# Design review of a nanobody against a putative Streptococcus DNA replication protein

The target was a putative DNA replication protein from Streptococcus, possibly a single domain of it.

Target sequence: MGNRRMMSKTVTQTQRFLTLPLEAQAFYFHMLQNTDDDGVCEAYMILRLTGLTEDILDILEEAELVKQLNDELVYHITDFHEQNYIDMRRYNESKYVGLLYEYDILTTKEYHDLS

Starting nanobody, numbered sequentially along the chain: QVQLQESGGGLVQAGGSLRLSCAASGGVSSIDQMAWFRQAPGKAREFAAGIEVGDGSTDYEDSVKGRFTISRDNAKNTMYLQMNSLKPEDTAVYYCAAATFRYDSGGDIVGMRFYWGKGTQVTVSS

Folding the sequences together gives this model.
């Protein structure tokens, strides 16, 4: 997991984001800081550490800020690559890469399905 | 929406050579970096060689330096990996990758997208 992630005003200064409950906004920031290089976050431990409940994740998913990848609370941050860059020389592939293909998030599959 | 198609993989004897190709199409004017990654059996996908589209600068993983050469033909939008002095340890699926960067008004990189090919198998027999 990277040590730092960027947040873009194109996400955080939208009505979509700013109208969320403050706890959901804060949880999004925690999720973003706990992503692998493909934008995948294991949200369970963040919930335990923050004391928030799974309904926060439902709020974020309804807002299309995250997408649930499995029933173990593994999520993709929808706009991760619009907010962050990874130099290819330092890129570490997600252990959830198979799920990223399954949900058409990786570029090759996304490209073929856009027609 | 960049498409990437690898070719040129196959079976080769140790000490031999192969040349991989990766043809890019769709959105190619926005590509900022291209690279080859490889995945040996039971291992994670790892960077092997990369090229910056703008200035042509290259970089290599230490284990392939001096043996592999990455290049790009801008007119064909095709990247190549010349692999010489191949070793059994080079056996892997080789993936072409491309990155597009998003810039802010100050010219700083603020986002990116990766595009991946399906991979091509390279097998080096001893």
């Amino acid at each position: 997991m990277g040590n730092r992630r960027m947040m873009s005003k194109t996400v955080t200064q939208t009505q979509r984001f700013l109208t969320l409950p403050l706890e959901a906004q804060a949880f999004y920031f925690h999720m973003l800081q706990n992503t692998d290089d493909d934008g995948v976050c294991e949200a369970y431990m963040i919930l335990r550490l923050t004391g928030l409940t799974e309904d926060i994740l439902d709020i974020l998913e309804e807002a299309e800020l995250v997408k649930q990848l499995n029933d173990e609370l593994v999520y993709h941050i929808t706009d991760f690559h619009e907010q962050n860059y990874i130099d290819m020389r330092r890129y570490n592939e997600s252990k959830y890469v198979g799920l990223l293909y399954e949900y058409d998030i990786l570029t090759t599959k996304e490209y073929h399905d856009l027609s | 929406q960049v498409q990437l198609q690898e070719s040129g993989g196959g079976l080769v004897q140790a000490g031999g050579s192969l040349r991989l190709s990766c043809a890019a199409s769709g959105g190619v004017s926005s590509i900022d970096q291209m690279a080859w990654f490889r995945q040996a059996p039971g291992k994670a996908r790892e960077f092997a060689a990369g090229i910056e589209v703008g200035d042509g600068s290259t970089d290599y993983e230490d284990s392939v330096k001096g043996r592999f050469t990455i290049s790009r033909d801008n007119a064909k939008n095709t990247m190549y990996l010349q692999m010489n002095s191949l070793k059994p340890e080079d056996t892997a699926v080789y993936y072409c990758a491309a990155a597009t960067f998003r810039y802010d008004s100050g010219g700083d990189i603020v986002g990116m997208r990766f595009y991946w090919g399906k991979g091509t198998q390279v097998t080096v027999s001893s």

Every structure and binding effect here was a prediction, obtained by scoring modelled interfaces rather than by measurement.

## Gln33 to Phe

Changing the nanobody's Gln33 to Phe, in CDR1, was predicted to weaken binding. Glutamine had rested against target Met88, whereas this candidate could not be placed reliably on the target. The rigid ring may have been too bulky, and the starting design was retained.

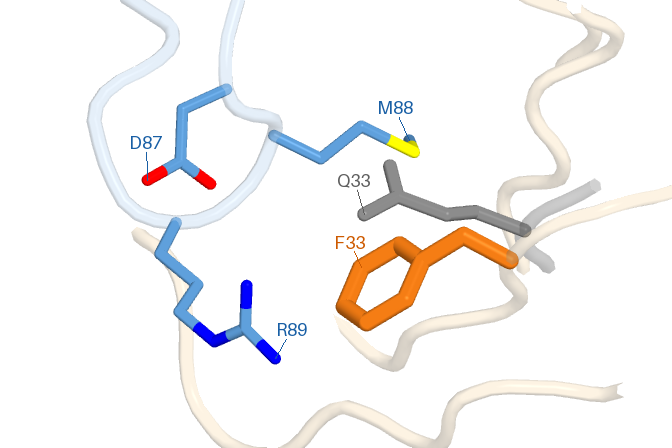
Gln33 to Phe beside target Asp87, Met88 and Arg89, with the old side chain gray, the new one orange and target residues blue. Each close-up shows one of several predicted models, with close polar atoms joined by dashes; some don't hold up in repeat predictions, and the text doesn't count them.

## Arg113 to His

Arg113 to His, in CDR3, left predicted binding about level and was not kept. Arginine had no lasting contact, and histidine only grazed target Glu82, so there was apparently little to gain or lose.

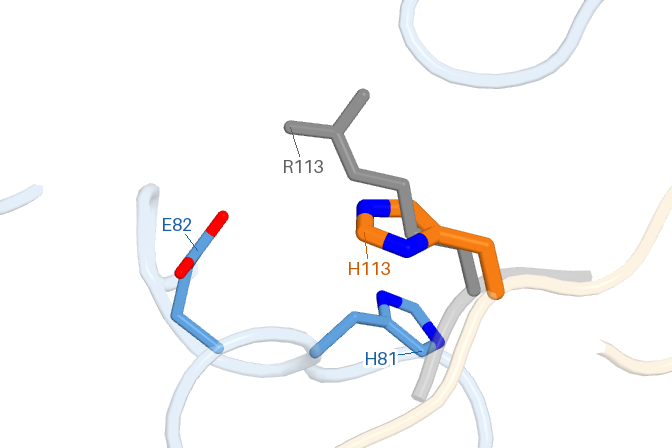
Arg113 to His near target His81 and Glu82.

## Gln33 to Ala

The Gln33 to Ala candidate was a poorer predicted binder than the starting design and was dropped. Alanine removed most of the side chain that had touched target Met88, and no dependable complex emerged. Since both a larger and a smaller residue fell short, excess bulk could not be the whole explanation.

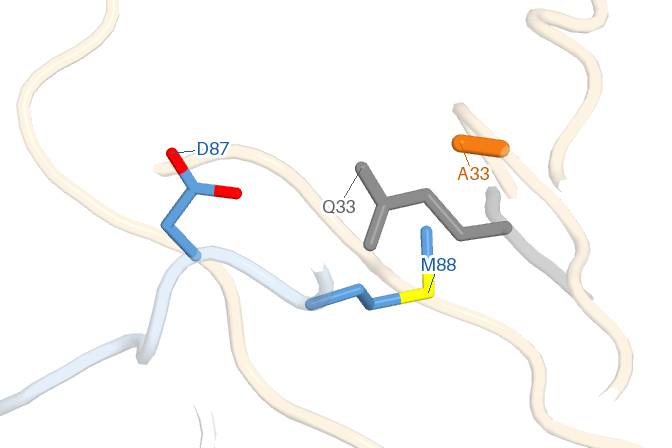
Gln33 to Ala beside target Asp87 and Met88.

## Glu52 to Asp, Thr100 to Ile and Arg102 to Ile

Combining Glu52 to Asp in CDR2 with Thr100 to Ile and Arg102 to Ile in CDR3 was inferior by the score. Only Arg102 had steadily engaged the target, through packing, a salt bridge and a hydrogen bond with Glu82. Isoleucine could not supply those polar interactions, but the candidate's placement was uncertain and no mutation was isolated. None was kept.

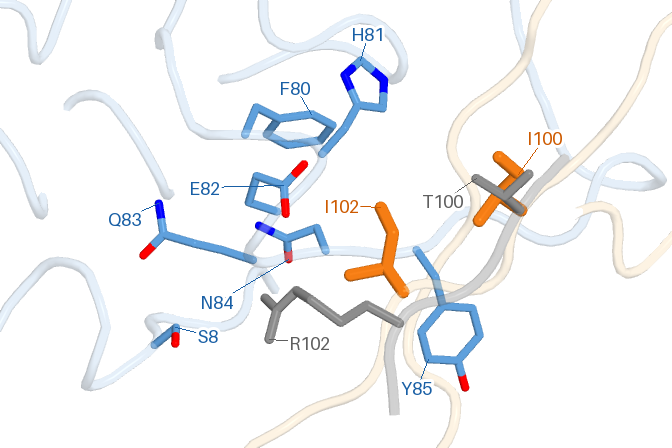
Arg102 to Ile and Thr100 to Ile, overlaid on the earlier pose near target Phe80 through Tyr85.

## Ile109 to Tyr

Ile109 to Tyr, in CDR3, was predicted to strengthen binding. Isoleucine had touched only target Tyr85. Tyrosine lay against Gln83, Asn84 and Tyr85 and hydrogen-bonded to the backbone of His81 and Asn84, suggesting that a ring with a polar tip suited this stretch of the target.

The nanobody also shifted: its Gln33 gained a hydrogen bond to target Asp87, its Trp116 met target Tyr111, and its Arg102 lost hold of target Glu82. This became the best design so far.

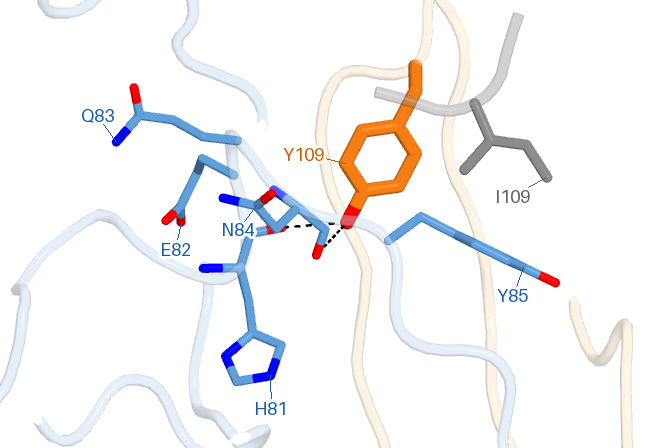
Ile109 to Tyr alongside target His81 through Tyr85.

## Tyr109 to Phe, Arg113 to Thr and Phe114 to Trp

With Tyr109 to Phe, Arg113 to Thr and Phe114 to Trp, all in CDR3, predicted binding was far weaker. The mutations removed the Tyr109 hydroxyl, took away the charge that by then paired with target Glu110, and enlarged a ring seated against target Ile86, Met88 and Tyr91. Any of these could have mattered, and no reliable structure distinguished them. The candidate was set aside.

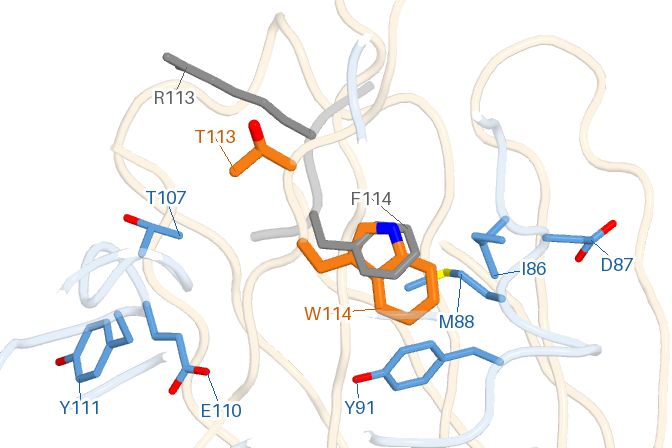
Phe114 to Trp and Arg113 to Thr, with target residues including Ile86, Met88, Tyr91 and Glu110.

## Arg102 to Tyr

Arg102 to Tyr gave a better predicted binder and was carried forward with Tyr109. Neither the old nor the new CDR3 residue held a steady contact with the target, so the contacts did not explain the gain.

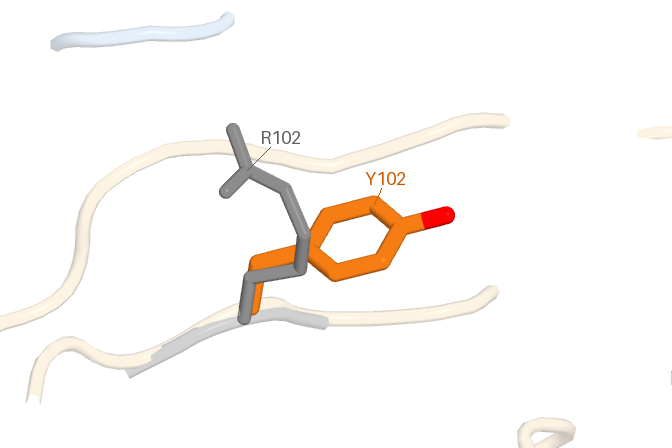
Arg102 to Tyr, with no target residue near enough to be drawn.

## Asp32 to Asn, Gln33 to Glu and Met112 to Ser

Asp32 to Asn and Gln33 to Glu in CDR1, together with Met112 to Ser in CDR3, were predicted to weaken binding greatly and were not adopted. Asp32 had no stable partner, but Gln33 had hydrogen-bonded to target Tyr85, Asp87 and the Met88 backbone. Met112 had nestled against target His81, Tyr85 and Ile86. Two contact sites thus changed at once, and the resulting complex was too uncertain to interpret.

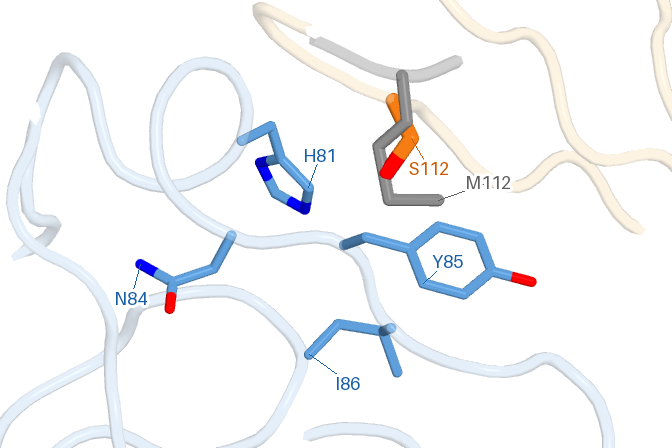
Met112 to Ser, one of the three mutations, near target His81, Asn84, Tyr85 and Ile86.

## Asp59 to Leu

Asp59 to Leu, in CDR2, was far inferior by the score and was discarded. Aspartate had sat against target Arg89, and the leucine candidate found no convincing orientation. Losing a negative charge beside that arginine was a plausible cause, although the best design so far showed no salt bridge there.

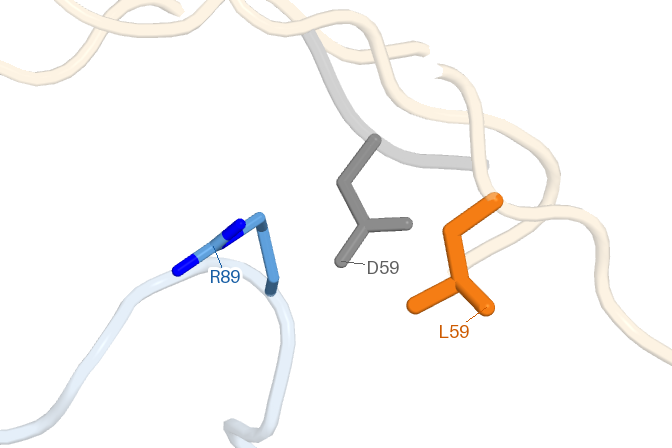
Asp59 to Leu beside target Arg89.

## Met112 to Ser

On its own, Met112 to Ser made a much poorer predicted binder, leaving the best design so far unchanged. No trustworthy pose was obtained. In this background, the short polar serine probably could not replace methionine's packing against target His81, Tyr85 and Ile86.

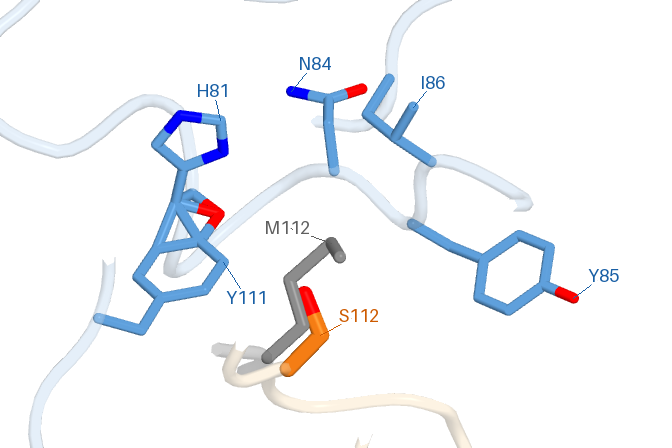
Met112 to Ser with target His81, Asn84, Tyr85, Ile86 and Tyr111.

## Gln33 to Glu

Predicted binding was weaker with Gln33 to Glu alone, so glutamine stayed. Its hydrogen bonds and its packing against target Met88 disappeared, and the new carboxylate lay close to target Asp87. Glutamate has nearly the same shape but lacks the amide's hydrogen-bond donor, which pointed to lost bonding and charge repulsion as likely causes.

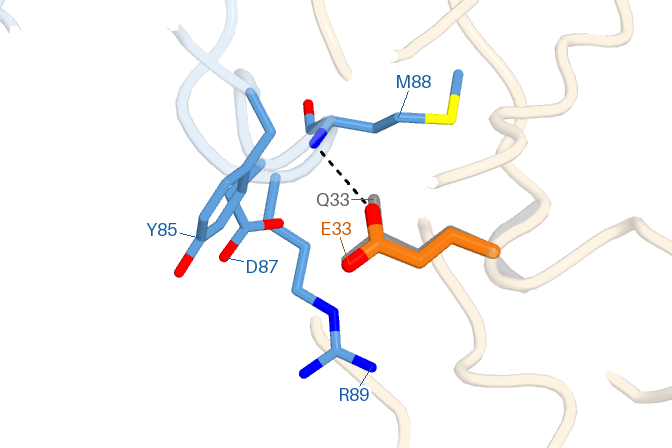
Gln33 to Glu among target Tyr85, Asp87, Met88 and Arg89.

## Asp32 to Asn, Tyr109 to Ile and Met112 to Ser

The combination of Asp32 to Asn, Tyr109 to Ile and Met112 to Ser was predicted to strengthen binding greatly, and it became the best design so far. Asn32 made no steady contact, and the restored Ile109 touched only target Tyr85. Ser112 paired its backbone with those of target His81 and Asn84, lay against Tyr85 and hydrogen-bonded to the Ile86 backbone.

The pose moved as well. The nanobody's Tyr102 reached target His81 and Glu82, its Asp59 formed a salt bridge with target Arg89, and its Glu52 no longer sat near the like charge of target Asp87. Gln33 gave up its hydrogen bonds to target Asp87 and Met88.

Ser112 had fared badly in both candidates containing Tyr109. Smaller residues at both positions may have let CDR3 settle along the target backbone, although a contribution from Asn32 could not be excluded.

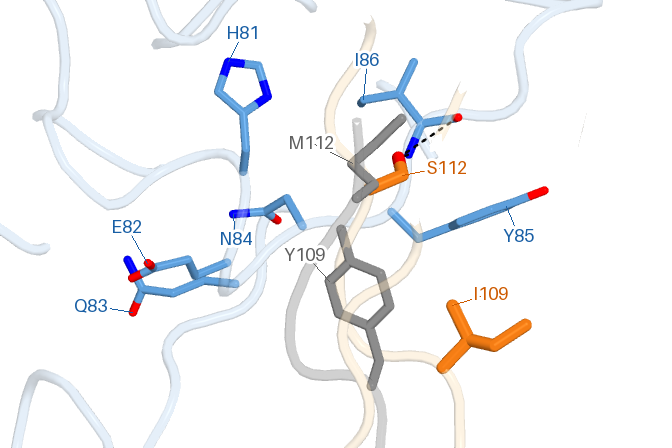
Met112 to Ser and Tyr109 to Ile along target His81 through Ile86.

## Phe114 to Tyr

Phe114 to Tyr produced a far poorer predicted binder and was rejected. The CDR3 ring still touched target Met88 and Tyr91 and gained hydrogen bonds to the Ile86 and Met88 backbone. However, its packing against Ile86 was lost, as was a hydrogen bond from framework Arg45 to target Glu93. The new bonds may not have repaid the cost of fitting a hydroxyl into a largely hydrophobic site.

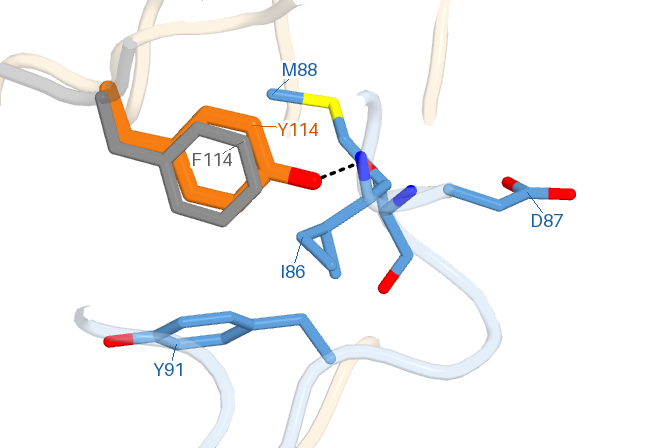
Phe114 to Tyr among target Ile86, Asp87, Met88 and Tyr91.

## Met34 to Ser

Met34 to Ser, in CDR1, was roughly equivalent by the score and was not carried forward. Methionine had only brushed target Met88 and serine made no persistent contact, consistent with a minor role at the interface.

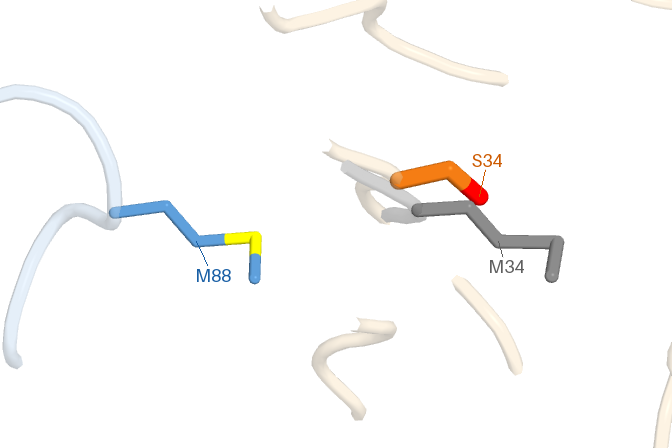
Met34 to Ser near target Met88.

## Gln33 to Arg, Tyr102 to Ile and Arg113 to Asp

Together, Gln33 to Arg, Tyr102 to Ile and Arg113 to Asp were predicted to weaken binding sharply, and none was retained. Gln33 had contacted target Met88, Tyr102 target His81 and Glu82, and Arg113 target His81. The candidate introduced a long cation, removed an aromatic ring and reversed a charge, but without a credible pose the cause remained open.

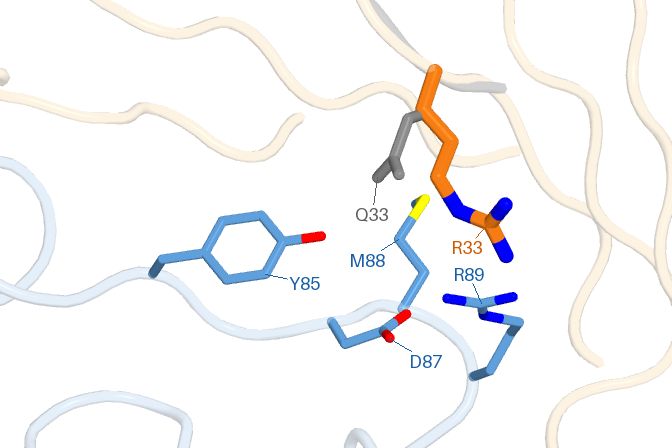
Gln33 to Arg, overlaid on the earlier pose near target Tyr85, Asp87, Met88 and Arg89.

## Gln33 to Arg, Tyr102 to Ile and Val110 to Ile

The candidate with Gln33 to Arg, Tyr102 to Ile and Val110 to Ile was far inferior by the score and was dropped. Its placement was again uncertain. Val110, in CDR3, had bonded backbone to backbone with target Asn84, which isoleucine could in principle also do. Suspicion therefore fell on the mutations shared with the previous candidate, though neither was tested alone.

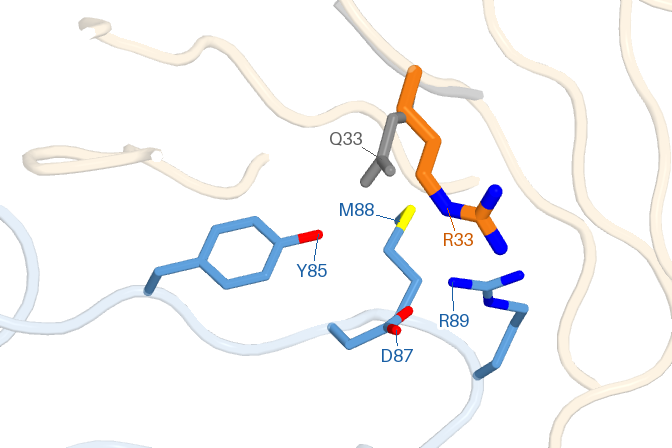
Gln33 to Arg in this candidate, superimposed on the earlier pose beside target Tyr85, Asp87, Met88 and Arg89.

## The final design: Asp32 to Asn, Arg102 to Tyr and Met112 to Ser

The best design overall carried Asp32 to Asn, Arg102 to Tyr and Met112 to Ser, with position 109 back at isoleucine. Its predicted binding was far stronger than that of the starting nanobody, and its interface was modelled with moderate confidence.

Final sequence: QVQLQESGGGLVQAGGSLRLSCAASGGVSSINQMAWFRQAPGKAREFAAGIEVGDGSTDYEDSVKGRFTISRDNAKNTMYLQMNSLKPEDTAVYYCAAATFYYDSGGDIVGSRFYWGKGTQVTVSS

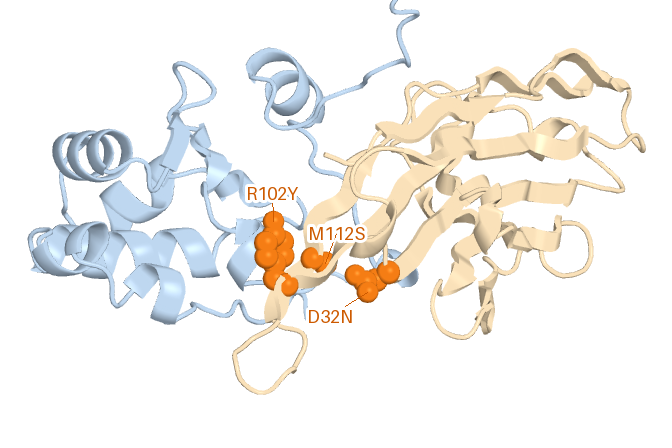
The final complex, with the target pale blue, the nanobody pale orange and side chains that differ from the start as orange spheres.

## What the predictions favored

The predictions favored a hydrophobic surface around target Met88 and Tyr91, formed by the nanobody's Ala35, Phe37, Phe47, Ala99, Phe114 and Trp116. Of these, only Phe114 was varied, and it outperformed tyrosine. Neutral, polar Gln33 was preferred to Phe, Ala and Glu. Complementary charges accompanied this patch, with Asp59 meeting target Arg89 and the unvaried Arg45 meeting target Glu93.

Along target His81 to Ile86, the favored CDR3 made backbone hydrogen bonds through Val110 and a small, polar Ser112, with packing from Phe101, Tyr102, Ile109 and Arg113. Serine was favored only in company with Ile109 and Asn32, so those residues were best treated as a set.

The changes to avoid, by these predictions, were a negative charge next to target Asp87, leucine in place of the acid facing target Arg89, a hydroxyl on the nanobody's Phe114, and Ser112 combined with Tyr109.